# Designing a minibinder against a DUF3349 domain-containing protein

The target is a DUF3349 domain-containing protein from *Deinococcus*; the sequence shown may be one domain of it.

Target sequence: MTDPSTDALPDELKNGAQWLRHVFPDGIPEQQYHALLAVLDPEFSDRQLARLIAHVTGRDYAYVLNDLYRIQATLPADLDLEPVRQHLNNQGFPDALDADGSHAKSSLQHPHHGRDR

Starting binder sequence: SFEKIRELLKEKIKEVFEKYGIPQKVLDAVNSYADEKVKGPEYFNDLYDFTADALKEELKNDIELFLQVKDALLPVFLEVKQIAAQ

This is the structural model for those sequences.
Amino acid sequence: MTDPSTDALPDELKNGAQWLRHVFPDGIPEQQYHALLAVLDPEFSDRQLARLIAHVTGRDYAYVLNDLYRIQATLPADLDLEPVRQHLNNQGFPDALDADGSHAKSSLQHPHHGRDR
Amino acid sequence: SFEKIRELLKEKIKEVFEKYGIPQKVLDAVNSYADEKVKGPEYFNDLYDFTADALKEELKNDIELFLQVKDALLPVFLEVKQIAAQ
Repeated sequence: MTDPSTDALPDELKNGAQWLRHVFPDGIPEQQYHALLAVLDPEFSDRQLARLIAHVTGRDYAYVLNDLYRIQATLPADLDLEPVRQHLNNQGFPDALDADGSHAKSSLQHPHHGRDR
Repeated sequence: SFEKIRELLKEKIKEVFEKYGIPQKVLDAVNSYADEKVKGPEYFNDLYDFTADALKEELKNDIELFLQVKDALLPVFLEVKQIAAQ
């Protein structure tokens, strides 16, 4: 049995959680957290991403959701996404997150309010 | 009782909304959702989601105010979650 946090995670996010743990076996480095949110943002609804990252990192859902909104509003000009993007791409991103297309939307940028809830 | 905890959360949300001048219609929607859907502490994240959506729509032209209100709500929800976990 996975830990209790995984049991509370929606089924469509369990594959993503397992994949992220595989990509970051020692945990998501603190210095890559904000870049990771930015890179993953197009692939998930806000709620899905906040749930996923909260689950994987142990951070509180509301904290992650607030971090996400801040990144969406004010992406720092000096935040370098490429190291995280390349690492994820080497692990099959974004297709590896989408087991048969069941996660949120594909690589298209989604409006925060236009996504299925 | 859980109803007392929910009413505490609603009152704290009201205080934040009044501090930042959020229109009563937004608070009314949040309170209605809380009364109808938030039946236990497991629904507090859903309420946070609903509140965030309502604020984002109301404040779509003022992203800084949206972020400030969200920042102010965060400790409110965390405190009430801790109380409910007792």

Every structure and every effect on binding described here comes from computation; none has been measured in a laboratory.

## Step 1: L78K

The first edit, L78K, replaces a leucine on the binder's helix 4 with lysine, and the variant ranks worse than the starting design. In the starting model, the binder's L78 lies against D60 and Y63 of the target. With K78 the prediction settles on no reliable binding arrangement, so the new contacts cannot be read. A likely reason is that a charged side chain is a poor replacement for a greasy one beside the aromatic Y63, even with the acidic D60 close by. The starting design remains the current lead.

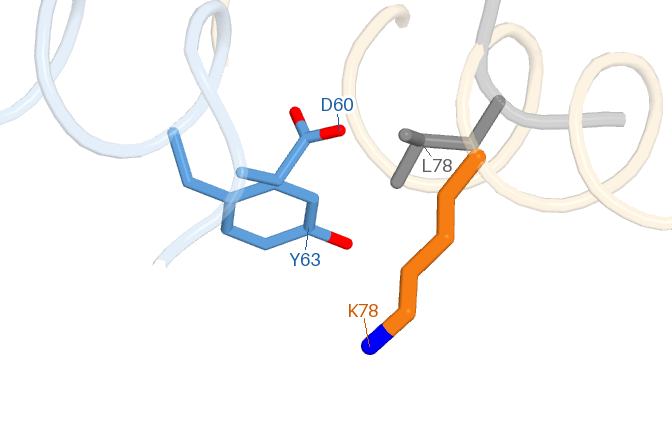
Close-up of L78K, with the old side chain in gray, the new one in orange and the target's D60 and Y63 in blue. Dashes in these pictures mark polar contacts in a single prediction; the text follows the consensus of the predictions, so the two can differ.

## Step 2: K81R

K81R, also on helix 4, is computed to be unfavorable. The binder's K81 forms a salt bridge with the target's D60 in the current lead. Arginine carries the same positive charge, so one might expect the pairing to survive, but the model gives no dependable placement for the edited binder. The contacts therefore don't explain the result; they leave open whether arginine's larger size is the problem. Lysine stays at 81, and the lead is unchanged.

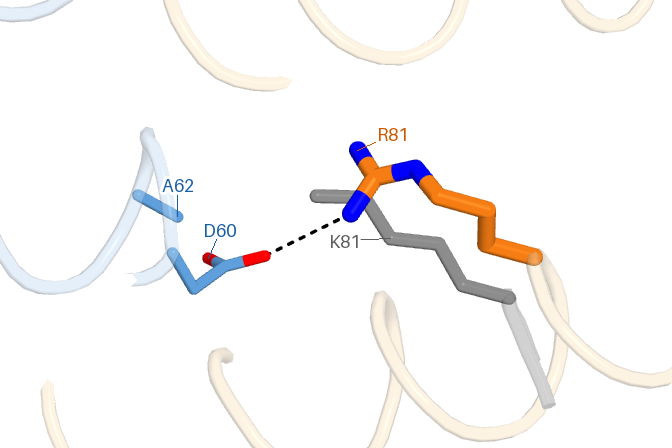
Close-up of K81R, with the target's D60 and A62 drawn.

## Step 3: D71Q

With D71Q, a helix 4 aspartate becomes glutamine, and the binder is predicted to bind more weakly. D71 of the binder pairs with R70 of the target in a salt bridge. Glutamine is polar but has no charge, so it cannot keep that pairing, which probably accounts for at least part of the loss. Once again the edited complex has no trustworthy modelled pose, so what replaces the old contact is unknown. The starting design is still the current lead.

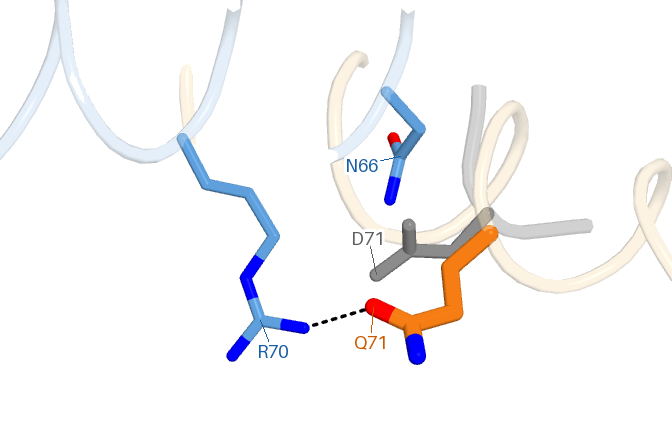
Close-up of D71Q, with the target's N66 and R70 drawn.

## Step 4: F44L and A52G

Two helix 3 edits come together here, F44L and A52G, and the pair ranks far better than the current lead. Residue 44 has no lasting contact with the target before or after the change. At 52, the binder's alanine rests against the target's Y69, while the glycine that replaces it makes no steady contact. The gain therefore comes without any new contact to explain it, and the pair alone cannot show which edit matters. Both are carried forward, making this variant the new lead.

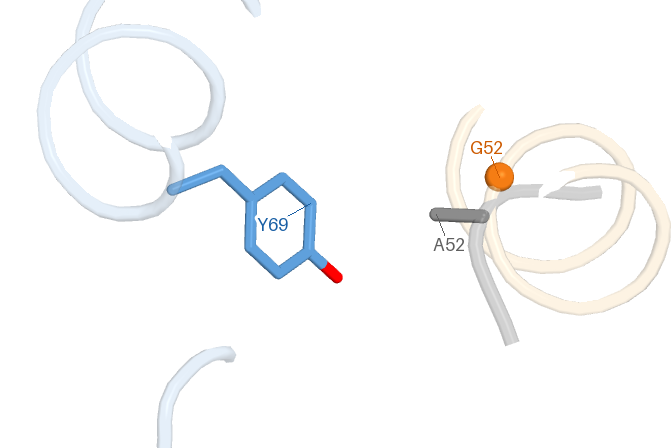
Close-up of A52G, with the target's Y69 drawn.

## Step 5: G52A

G52A puts alanine back at position 52 while leaving L44 in place, and the modelled interface deteriorates sharply. The restored A52 makes only slight contact with the target's L65 and Y69. Elsewhere, the binder's K56 gains a salt bridge with D46 of the target, which evidently does not make up for the change. This comparison isolates position 52: with L44 present, glycine is strongly preferred there. One inference is that even alanine's small side chain is unwelcome in this spot. What F44L contributes by itself remains untested. The lead keeps G52.

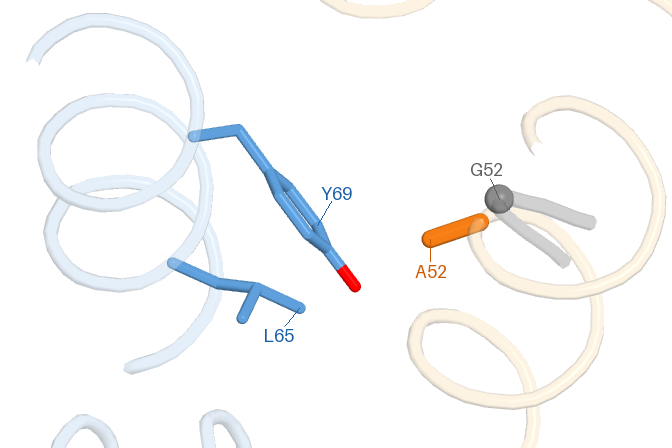
Close-up of G52A, with the target's L65 and Y69 drawn.

## Step 6: D53N

Next along helix 3 comes D53N, which is predicted to bind much more weakly. In the current lead, the binder's D53 forms a salt bridge with R47 of the target. Asparagine is nearly the same size but uncharged; the salt bridge disappears, and N53 has only a marginal contact with Y69. On helix 4, the binder's K81 also loses its packing against D60. Losing the negative charge opposite a target arginine is the simplest explanation for the drop. D53 is retained in the lead.

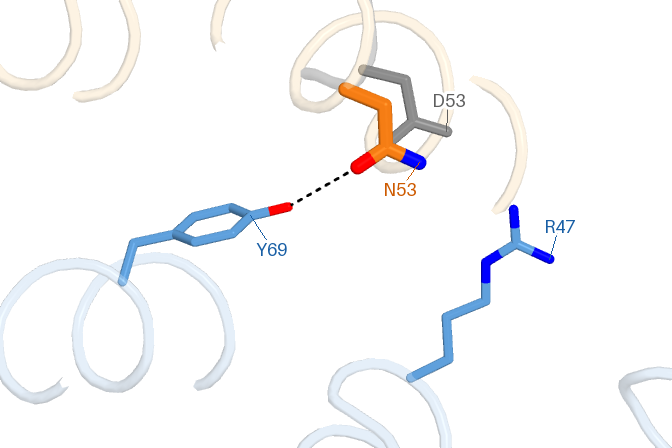
Close-up of D53N, with the target's R47 and Y69 drawn.

## Step 7: L74A

L74A trims a leucine on helix 4 to alanine, and the result ranks better than the current lead. The binder's L74 sits against A62 and Y63 of the target, and the much smaller A74 still touches both. Its neighbor P75 now reaches Y63 as well, although K81 loses its packing against D60. It may be that the shorter side chain lets this stretch of the helix fit the target's surface better, with P75 sharing the contact. A74 is carried forward in a new lead.

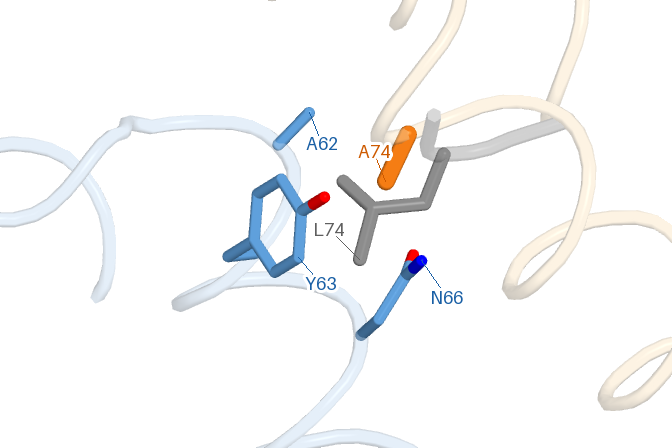
Close-up of L74A, with the target's A62, Y63 and N66 drawn.

## Step 8: N45D and E64K

This step joins N45D on helix 3 to E64K on helix 4, and together they leave the predicted binding about the same. D45 of the binder keeps the contact with the target's Y61 that N45 had. E64 has only a faint contact with R70, and K64 has no steady one. The small change in contacts agrees with the small effect, though a gain from one edit could be hiding a loss from the other. Neither is adopted, so the lead still has N45 and E64.

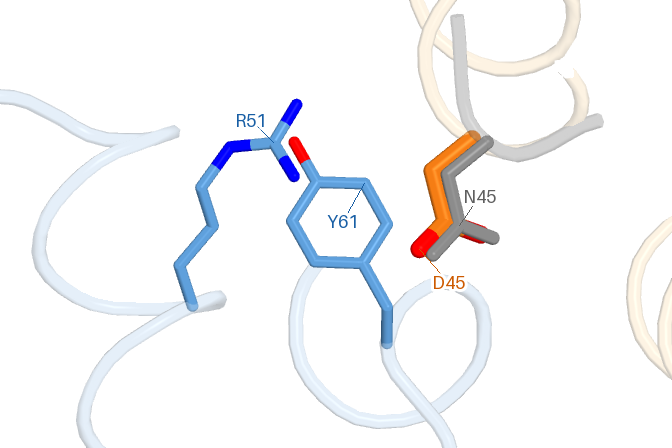
Close-up of N45D, with the target's R51 and Y61 drawn.

## Step 9: Y43D

Y43D exchanges a large aromatic residue near the start of helix 3 for a small acidic one, with hardly any computed effect. Neither Y43 nor D43 makes a steady contact with the target. The model does show two added salt bridges elsewhere, from the binder's D46 to R51 and from its E64 to R70, yet the ranking barely moves. Extra charge pairs at those places evidently do not guarantee a better prediction. The current lead stands, with Y43 unchanged.

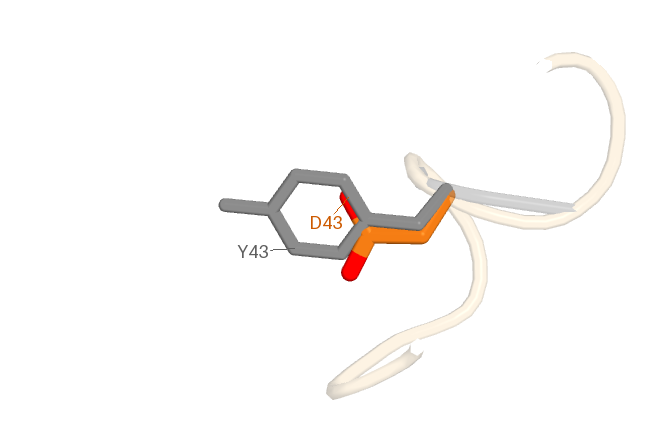
Close-up of Y43D, with the old binder laid onto the new pose; no target residue is close enough to be drawn.

## Step 10: N45L and D49L

N45L and D49L place two leucines on helix 3, and the double variant is predicted to bind more weakly. In the lead, the binder's N45 lies against Y61, while D49 contacts R47 and Y61, with a salt bridge to R47 and a hydrogen bond to Y61. L45 touches R51 and Y61 and gains a hydrogen bond to Y61 through its backbone; L49 touches R47 and L65 but has no charge to offer.

The whole binder also shifts. D46 gains a salt bridge with R47 and K81 reaches Y61, while D53 loses its own salt bridge with R47. Giving up an acidic group beside R47 may well be costly, but the two edits cannot be separated here. The lead keeps N45 and D49.

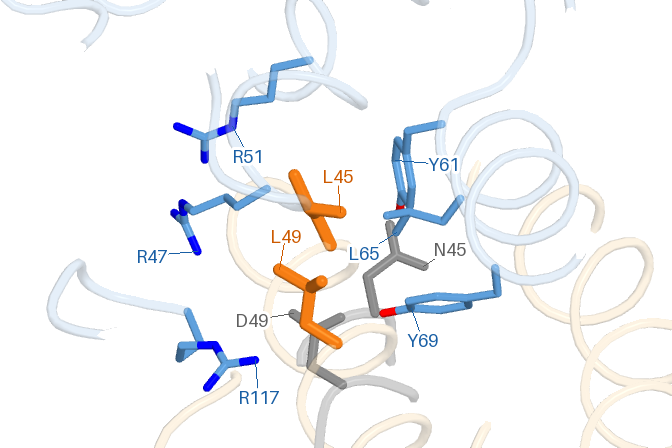
Close-up of D49L and N45L, with the target's R47, R51, Y61, L65, Y69 and R117 drawn.

## Step 11: N45Q

N45Q lengthens a helix 3 side chain while keeping its amide group, and it is computed to be unfavorable. Like N45, the binder's Q45 remains in contact with the target's Y61, so the listed contacts do not reveal the cause. The extra length is a possible culprit, since the polarity is much the same. Asparagine remains at 45 in the current lead.

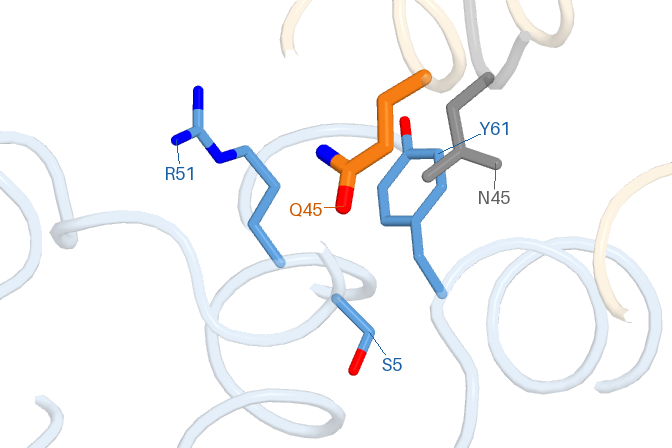
Close-up of N45Q, with the target's S5, R51 and Y61 drawn.

## Step 12: I63M

I63M, at the beginning of helix 4, ranks about level with the current lead. The binder's I63 rests against A73 of the target, and M63 does the same. Both side chains are hydrophobic and similar in bulk, which probably explains why the exchange matters so little. With no clear gain, the edit is not adopted, and I63 stays.

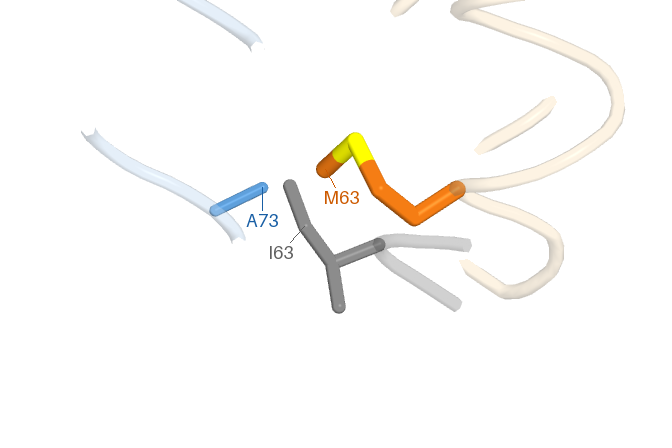
Close-up of I63M, with the target's A73 drawn.

## Step 13: K81M

K81M returns to the helix 4 lysine, this time removing its charge, and the variant ranks far worse. The salt bridge between the binder's K81 and the target's D60 is gone, leaving M81 with only a slight touch on D60. Methionine is long and flexible like lysine but cannot pair with an acid, so the missing charge is the likely cause. Since arginine also did poorly here, positive charge seems necessary without being sufficient. K81 remains in the lead.

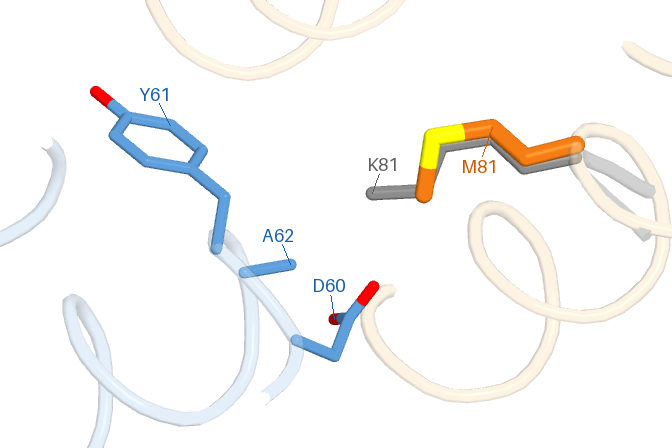
Close-up of K81M, with the target's D60, Y61 and A62 drawn.

## Step 14: D49E

D49E keeps the acidic group on helix 3 but extends it, and the predicted binding weakens greatly. On paper, nothing is lost: the binder's E49 still contacts R47 and Y61, still has its salt bridge with R47 and hydrogen bond to Y61, and adds a salt bridge with R51. The contact list therefore fails to explain the drop. Perhaps the longer side chain fits poorly, a cost that counting contacts would miss. D49 is kept in the lead.

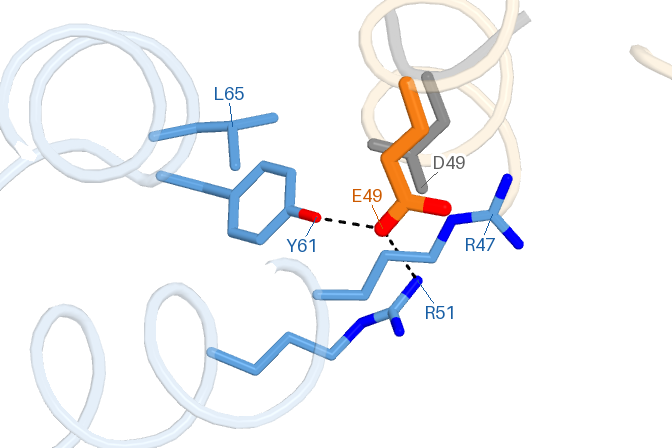
Close-up of D49E, with the target's R47, R51, Y61 and L65 drawn.

## Step 15: D46E

The same kind of extension at the next site, D46E, makes almost no difference to the modelled binding. In the current lead, the binder's D46 has no steady contact with the target, and neither does E46. A side chain that is not firmly engaged, and that keeps its charge, can plausibly change length at little cost. The edit brings no clear advantage, so D46 is retained.

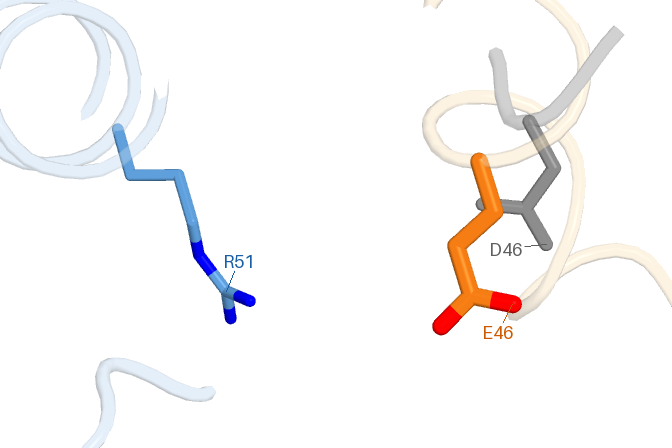
Close-up of D46E, with the target's R51 drawn.

## Step 16: N45D and Y48H

N45D appears again, now paired with Y48H on the same helix, and the combination is predicted to bind far more weakly. D45 of the binder still touches the target's Y61. H48 keeps Y48's contacts with A62 and L65 but loses its hydrogen bond to N66. Because N45D was nearly neutral alongside E64K, suspicion falls on Y48H, and the lost bond is a reasonable explanation. Still, Y48H has not been tried alone. The lead keeps both N45 and Y48.

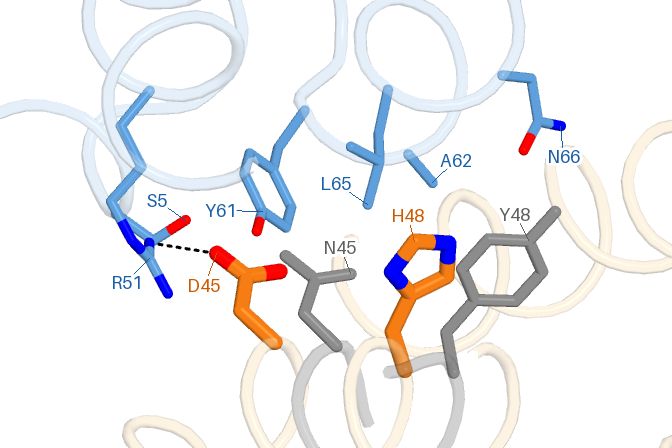
Close-up of Y48H and N45D, with the target's S5, R51, Y61, A62, L65 and N66 drawn.

## Step 17: K70M

K70M replaces a charged helix 4 residue with a hydrophobic one, and the modelled interface improves. The binder's K70 forms a hydrogen bond to the target's N66 through its backbone, while also lying against N66 and Y69. M70 keeps the backbone bond, which does not depend on the side chain, but loses the other contacts. K56 on helix 3 now rests against Y69 instead. This partial exchange does not clearly explain the gain. M70 joins the lead.

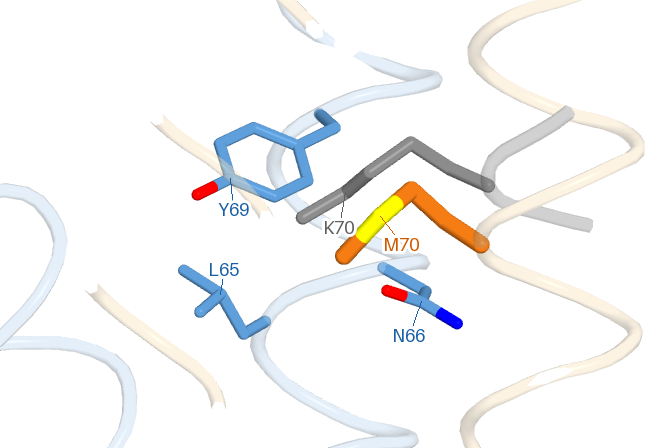
Close-up of K70M, with the target's L65, N66 and Y69 drawn.

## The final design

The last lead is the best design overall, and it ranks far better than the starting binder. It carries four edits: F44L, A52G, L74A and K70M.

Final binder sequence: SFEKIRELLKEKIKEVFEKYGIPQKVLDAVNSYADEKVKGPEYLNDLYDFTGDALKEELKNDIELFLQVMDALAPVFLEVKQIAAQ

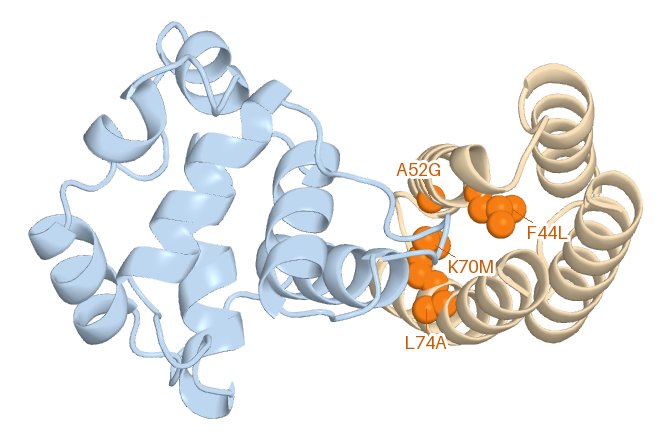
The whole final complex, with the target in pale blue, the binder in pale orange and the side chains that differ from the start shown as orange spheres.

## What this target wants from a binder

The predictions favor a binder that lays two helices on the target and matches its charges precisely. On helix 3, D49 faces R47 and Y61, and both leucine (tried together with N45L) and the longer glutamate rank worse there. D53 should also stay acidic, although its salt bridge with R47 is not among the final model's contacts. On helix 4, D71 suits R70 and K81 suits D60; neither arginine nor methionine is an adequate substitute for that lysine.

Between the charges, the surface calls for side chains of the right size. Hydrophobic residues suit position 78, beside Y63, and position 63, beside A73, where isoleucine and methionine perform alike. Tyrosine appears valuable at 48, though histidine was tested only with a second edit. At 45, beside Y61, asparagine is the safe choice: glutamine ranks worse, and aspartate looks tolerable only from paired edits.

Small residues are favored at 52 and 74, glycine and alanine respectively, and methionine is preferred to lysine at 70. The main things to avoid are neutralizing the paired charges, lengthening D49 or N45, and adding bulk at 52. A longer contact list is not a reliable guide either: D49E adds a salt bridge and ranks far worse, while A52G gives up a contact and, as its reversal shows, is strongly favored.